# Nanobody swaps against a bacterial RNA-binding protein

The target is a bacterial RNA-binding protein, or possibly one domain of it.

Target sequence: MSKRENDSISIEDLMQLFIKENNLTKGMQKIKIEETWSKMMGPGVATHTSAVKLQNKTLLIHLTSSVLREELSYGKEKIIKMMNEEIGEEIITKLMLV

Starting nanobody, numbered sequentially along the chain: QVQLVESGGGLVQPGGSLRLSCVASGFTIGDYRMNWFRQAPGKEREFVAGVNGVVTTSYYADSVKGRFTVSRDDAKNTVYLQMNSLKPEDTGVYYCKRTPSRRYPDLWGQGTQVTVSS

Predicted complex (target, then binder):
């Protein structure tokens, strides 16, 4: 096991690393949210889900079944809570079922 | 301590019915997806049915669809499997399972024996 410290990092380099990590983090969040939706909701809901999108802390779920959309609408707050707990952070504050 | 305890299995004739129960302790079933699996002698465990923790949406293996109904009673922290029109091929040990989450691995019950024989 070796340990190496870089004692020369410019402010510009640090800002670029921060920007890169932010973009990677957002990409990883999107993938994780899509996977979490399928896992938590199960195959019955997943087969009727045509798109999962996260924008500005709003989770947007496109469903192909109006009956399922209506049924899920009664559990929005619980869905938000379950999704955030599985993800491990509060990245969803609003759920839209379309 | 966290556990699942199945009950309600037994010996039944073909065409008969059984209702299995899975009582959960140490966690709230409504926060998880709960599944039933079964295992015939000499075979691997196979999925039977499951229920979502948020809504009443349920899902079934093709071999039991239309004959089995999964449900839950959140007040009793219990998941049920109503098995109708039972066939000899439904024979096996039936297990209740809580699906894994980020914080917790799979949780299995000990199982309950179902035997469908004349």
């Amino acid at each position: 096991m070796s340990k190496r410290e870089n004692d020369s990092i410019s402010i510009e380099d640090l800002m670029q690393l921060f920007i890169k990590e932010n973009n990677l983090t957002k990409g990883m969040q999107k993938i994780k949210i899509e996977e979490t939706w399928s896992k938590m909701m199960g195959p019955g809901v997943a087969t009727h889900t045509s798109a999962v999108k996260l924008q500005n802390k709003t989770l947007l779920i496109h469903l192909t079944s109006s009956v399922l959309r209506e049924e899920l609408s009664y559990g929005k707050e619980k869905i938000i809570k379950m999704m955030n707990e599985e993800i491990g952070e509060e990245i969803i504050t609003k759920l839209m079922l379309v | 301590q966290v556990q699942l305890v199945e009950s309600g299995g037994g010996l039944v004739q073909p065409g008969g019915s059984l209702r299995l129960s899975c009582v959960a302790s140490g966690f709230t079933i409504g926060d998880y997806r709960m599944n039933w699996f079964r295992q015939a002698p000499g075979k691997e465990r196979e999925f039977v049915a499951g229920v979502n923790g948020v809504v009443t949406t349920s899902y079934y293996a093709d071999s039991v669809k239309g004959r089995f109904t999964v449900s839950r009673d959140d007040a009793k922290n219990t998941v049920y499997l109503q098995m109708n029109s039972l066939k000899p091929e439904d024979t096996g040990v039936y297990y209740c399972k809580r699906t894994p989450s980020r914080r917790y691995p799979d949780l299995w019950g000990q199982g309950t024996q179902v035997t469908v024989s004349s």

Nothing here has been made or tested, so all structures and binding effects are predictions.

## Step 1: T to I at position 57, S to T at position 101

The starting binder has no reliable placement on the target. What comes of swapping T57 in CDR2 and S101 in CDR3?

Prediction: The variant ranks better and becomes the parent sequence. I57 rests against target G44, while T101 grazes target K39, M40 and E86. Isoleucine may suit the exposed glycine surface, but neither swap is tested alone.

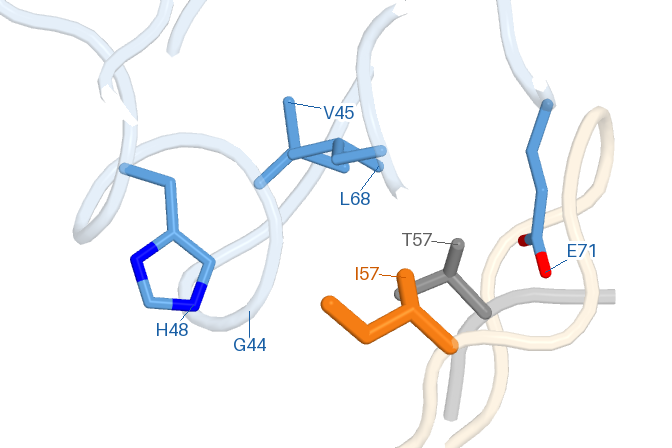
T to I at position 57 near target G44, V45 and L68, with old side chains gray, new ones orange and target residues blue. Here and below, any dashes link polar atoms that lie close in one sampled model; the discussion ignores those that don't recur across predictions.

## Step 2: G to I at position 30, D to N at position 31

In CDR1, G30's backbone hydrogen-bonds to target K78, and D31 forms a salt bridge with it. How do a branched residue and a neutral amide fare?

Prediction: Predicted affinity falls sharply, and no dependable pose remains. Losing the charge or glycine's flexibility could be responsible.

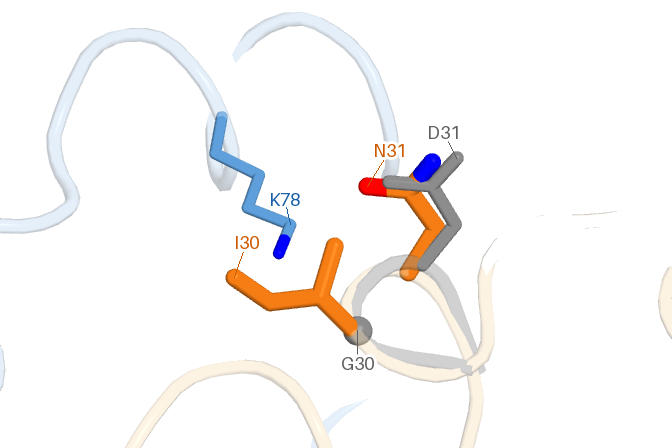
G to I at 30 and D to N at 31, overlaid on the parent pose near target K78.

## Step 3: T to G at position 101, R to E at position 102

T101 lightly contacts the target, while R102 hydrogen-bonds to target E85's backbone and E86, and lies against E86 and G88. What follows from trimming one and reversing the other's charge?

Prediction: The variant ranks far worse, with its placement uncertain. Glutamate is plausibly repelled by this acidic patch, and glycine may loosen the loop.

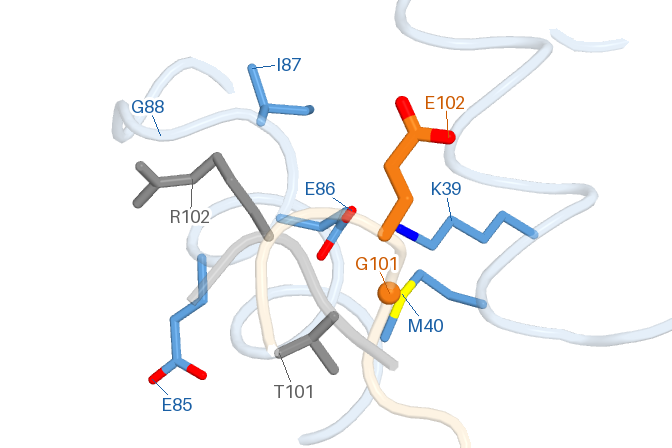
T to G at 101 and R to E at 102, overlaid on the parent pose near target E85 and E86.

## Step 4: D to Y at position 31, R to Y at position 102

D31 pairs with target K78, and R102 meets target E85 and E86. Can tyrosines serve instead?

Prediction: A much weaker binder is expected, with no convincing pose. Tyrosine can hydrogen-bond, but probably cannot replace complementary charges at both sites.

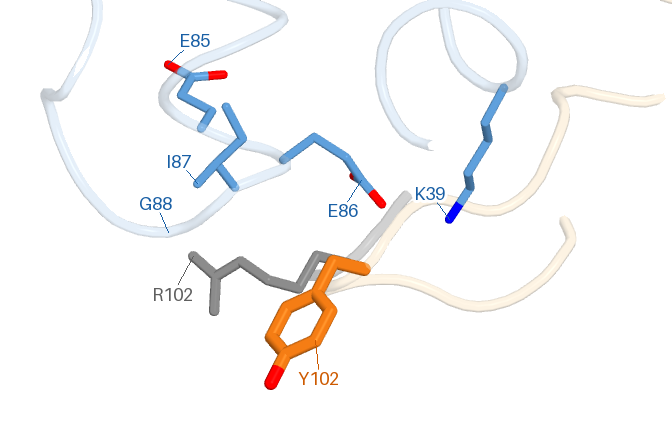
R to Y at 102, overlaid on the parent pose near target E85 and E86.

## Step 5: P to M at position 100, T to Q at position 101

In CDR3, P100 skims target K39, and T101 skims K39, M40 and E86. What do longer side chains do?

Prediction: The swaps are predicted to impair binding severely, leaving the pose unresolved. Such faint contacts hardly explain this; proline may hold the loop in shape.

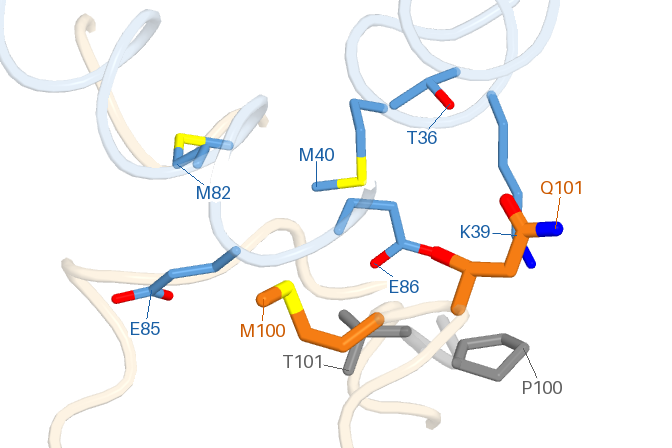
P to M at 100 and T to Q at 101 near target K39, M40 and E86.

## Step 6: T to K at position 101, R to N at position 102

T101 brushes target E86, and R102 bonds with E85 and E86. Can the positive charge move one position back?

Prediction: This ranks far worse and has no trustworthy placement. Asparagine may lack arginine's reach, with the neighboring lysine unable to compensate.

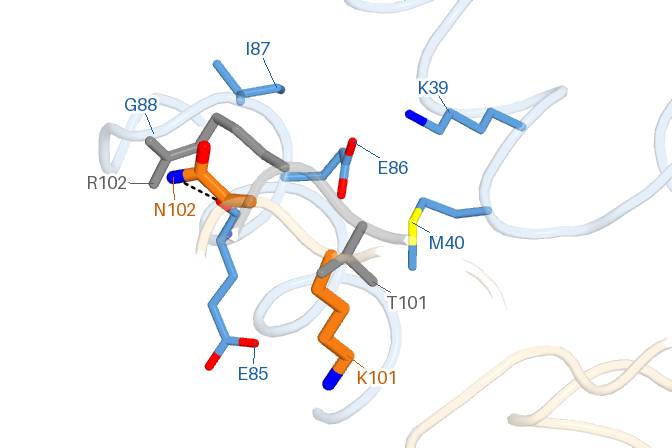
T to K at 101 and R to N at 102 near target E85 and E86.

## Step 7: G to P at position 53

G53 in CDR2 makes only faint contact with target K78. How does a rigid proline compare?

Prediction: The rank is about unchanged, and the parent sequence stays. P53 contacts target M82 and hydrogen-bonds through its backbone to K78, while binder T56 bonds to target E71. The binder loses D31's salt bridge and V54's contact with M82, so gains and losses seem to cancel.

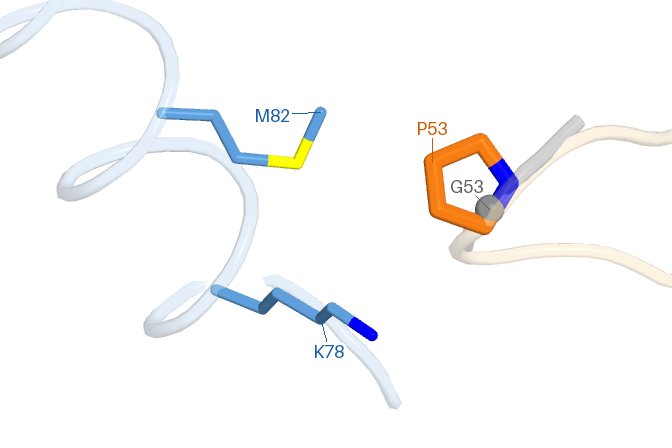
G to P at 53 near target K78 and M82.

## Step 8: I to L at position 57, R to Q at position 102

I57 covers target G44, and R102 engages target E85 and E86. What happens with an isomer and a neutral amide?

Prediction: Predicted affinity falls steeply, and the pose becomes unreliable. Losing arginine seems the likelier cause, although leucine's different branching could contribute.

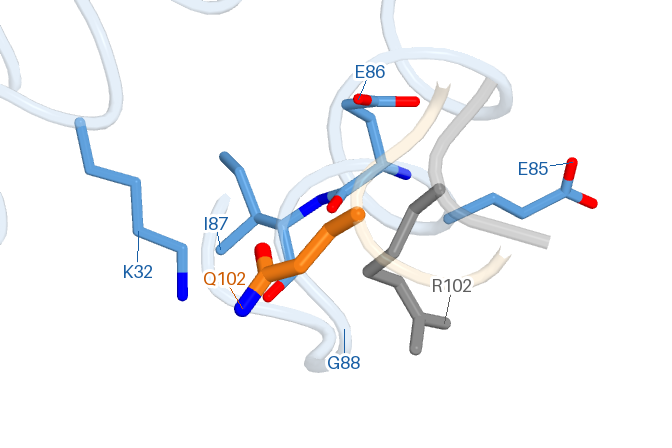
R to Q at 102 near target E85, E86 and G88.

## Step 9: R to I at position 33

R33 in CDR1 hydrogen-bonds to target K39's backbone and lies along M40, M41 and G42. Does a hydrophobic residue suit this stretch?

Prediction: This swap alone gives a far weaker expected binder, without a credible pose. Isoleucine is shorter and has no side-chain hydrogen-bond donor, so arginine's reach to the backbone probably matters.

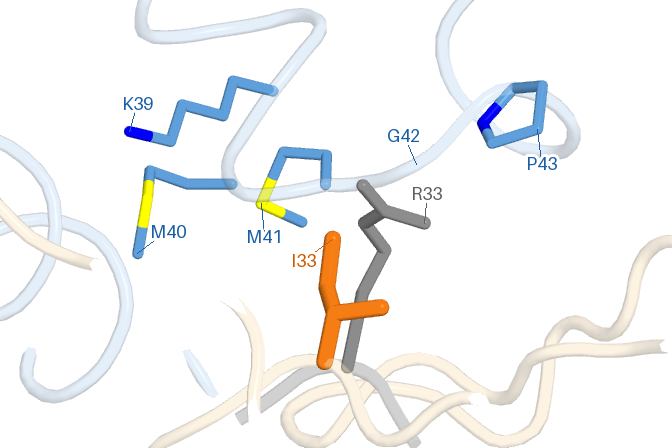
R to I at 33 near target K39, M40, M41 and G42.

## Step 10: I to R at position 57, R to I at position 102

I57 sits on target G44, and R102 beside target E85 and E86. Can they trade places?

Prediction: The exchange ranks far worse, with no clear placement. It likely mismatches both sites, putting charge on a nonpolar surface and hydrocarbon beside acids.

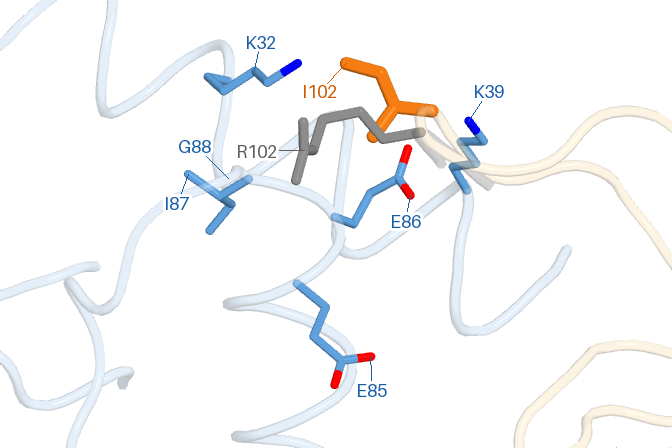
R to I at 102, overlaid on the parent pose near target E85 and E86.

## Step 11: G to W at position 30, N to L at position 52

G30's backbone bonds to target K78, while N52 in CDR2 touches target M41 and hydrogen-bonds to its backbone. How do larger hydrophobic residues fare?

Prediction: They are predicted to impair binding greatly, and the pose is in doubt. Leucine's side chain cannot hydrogen-bond, and tryptophan may distort CDR1.

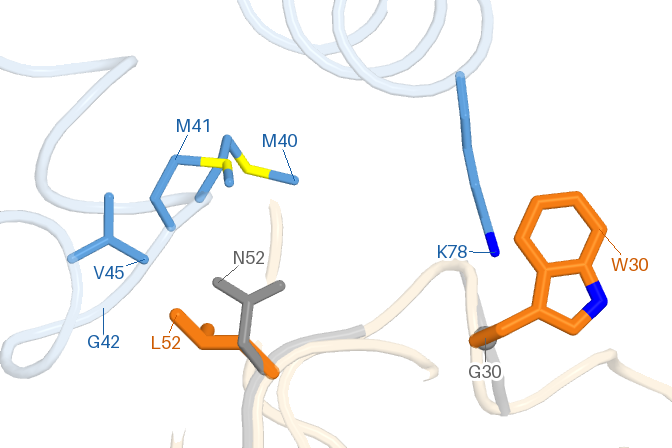
G to W at 30 and N to L at 52, overlaid on the parent pose near target K78 and M41.

## Step 12: N to L at position 52, T to R at position 101

N52 bonds to target M41's backbone, and T101 grazes target K39, M40 and E86. What if leucine comes with an arginine?

Prediction: Predicted affinity falls. L52 touches M41 without the hydrogen bond. R101 forms a salt bridge with target E85, but R102 loses its bond to that residue's backbone, and I57 shifts from target G44 to L72. The new bridge apparently cannot offset these changes.

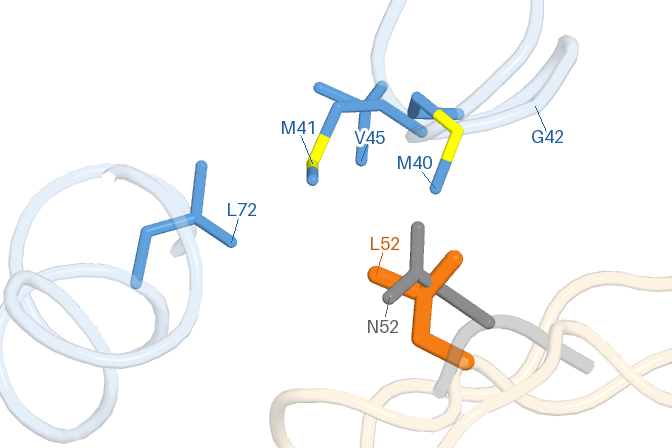
N to L at 52 near target M40, M41 and V45.

## Step 13: T to N at position 56, D to E at position 106

T56 in CDR2 just reaches target E71, and D106 in CDR3 has no lasting contact. Do these peripheral swaps matter?

Prediction: The variant is expected to be a stronger binder and becomes the parent sequence. Neither new residue contacts the target consistently, so the effect is probably indirect. Binder N52 gains a bond to target M40's backbone, and V55 meets target M41 and I79. V54 leaves I79, and R102 leaves G88.

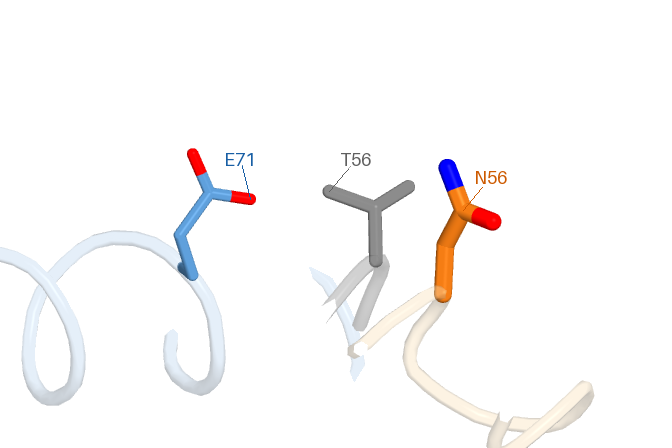
T to N at 56 near target E71.

## Step 14: D to E at position 31, N to W at position 52

D31 now only brushes target K78, while N52 bonds to the backbone of target M40 and M41. Is there room for larger residues?

Prediction: The pair ranks far worse, with no settled pose. Glutamate keeps the charge, so tryptophan's bulk in place of asparagine's amide is the likelier problem.

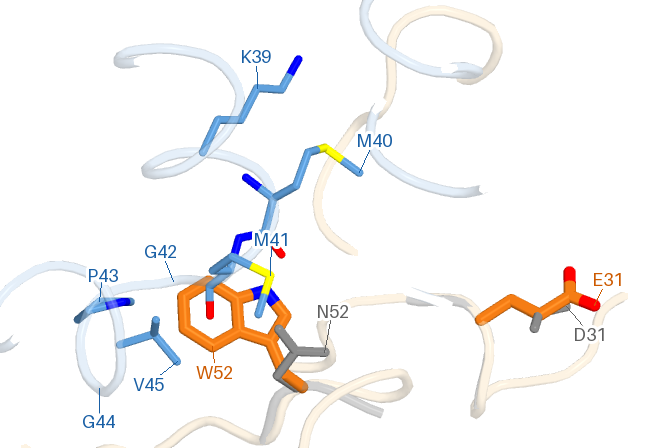
D to E at 31 and N to W at 52, overlaid on the parent pose near target M40 and M41.

## Step 15: V to G at position 55

V55 in CDR2 nestles against target M41, L72 and I79. What does removing its side chain do?

Prediction: Predicted affinity rises greatly, making this the parent sequence. G55 only grazes target E71, and N52 loses its M40 bond, but binder V54 settles onto target G75 and I79. Glycine may let the loop turn so that its neighbor fits better.

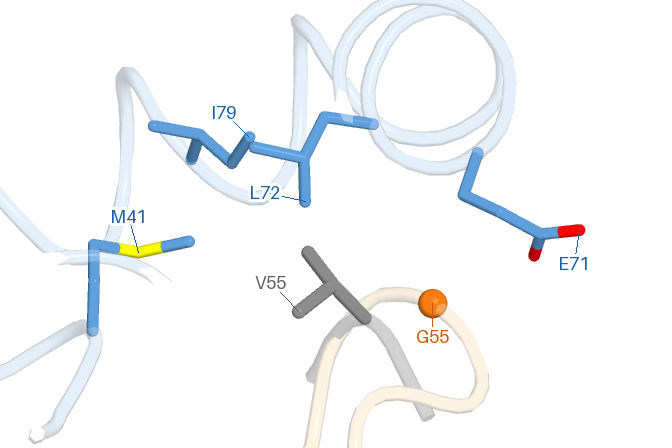
V to G at 55 near target M41, E71, L72 and I79.

## Step 16: I to V at position 29, N to I at position 52

I29 in CDR1 makes no persistent contact, and N52 bonds to target M41's backbone. How do these branched replacements compare?

Prediction: A weaker binder is expected. V29 stays off the target, and I52 touches M41 without bonding. G53's backbone bonds to target K78 and V54 reaches L72, but I57 leaves G44. The missing amide is again a plausible cause, though never isolated.

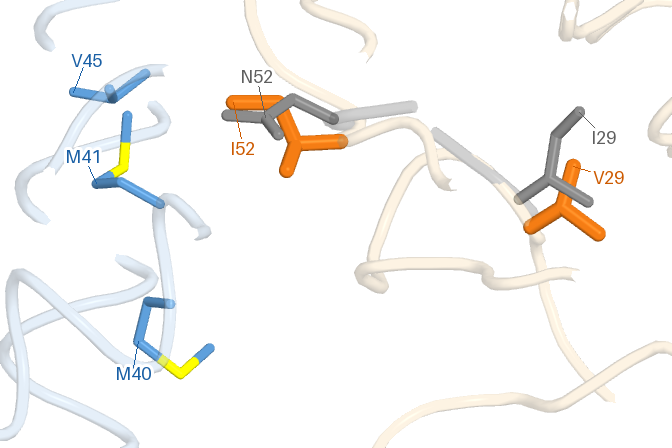
I to V at 29 and N to I at 52 near target M40, M41 and V45.

## Step 17: G to P at position 53

G53 still skims target K78. How does proline fare with glycine now at 55?

Prediction: It ranks about level, so the parent sequence is kept. P53 again bonds to K78 and contacts M82, and V54 reaches target L72. D31's salt bridge with K78, present in this parent, is lost, suggesting another even trade.

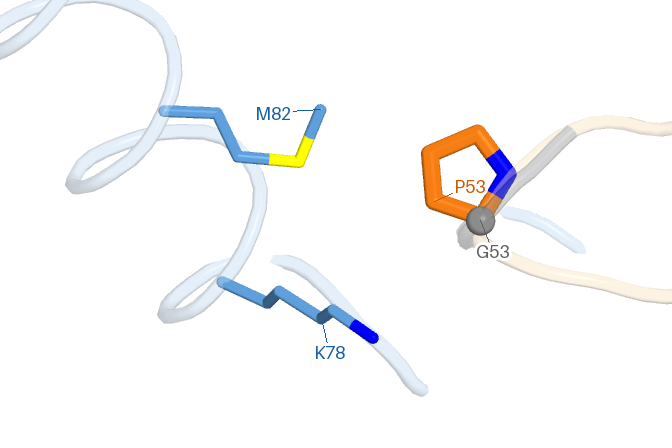
G to P at 53 beside target K78 and M82.

## What this target wants from a binder

The best design comes from step 15 and carries G55, N56, I57, T101 and E106. It ranks far better than the start, with a confidently predicted interface.

Final sequence: QVQLVESGGGLVQPGGSLRLSCVASGFTIGDYRMNWFRQAPGKEREFVAGVNGVGNISYYADSVKGRFTVSRDDAKNTVYLQMNSLKPEDTGVYYCKRTPTRRYPELWGQGTQVTVSS

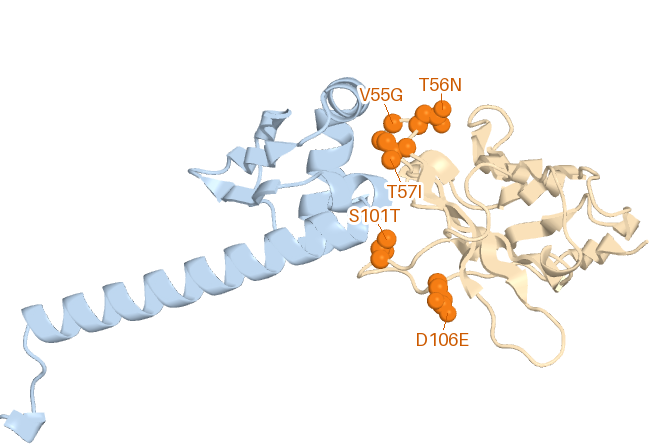
The final complex, with the target pale blue, the binder pale orange and changed side chains as orange spheres.

The predictions favor polar anchors around a hydrophobic CDR2. Binder R33 and N52 donate hydrogen bonds to the backbone of target K39 and M41, respectively, and R102 reaches the acidic E85 and E86. Small G30 and negative D31 meet target K78.

Nonpolar contact comes from binder V54 on target G75, K78 and I79, from I57 on G44, V45, L68 and L72, and from aromatic Y59 on P43 and G44. Glycine is favored over valine at 55, while 53 accepts glycine or proline.

The predictions argue against bulk at 30, hydrophobic replacements at 33 or 52, and removing the charge at 31 or 102. Of these warnings, only that for 33 rests on a lone swap; the others are inferred from pairs.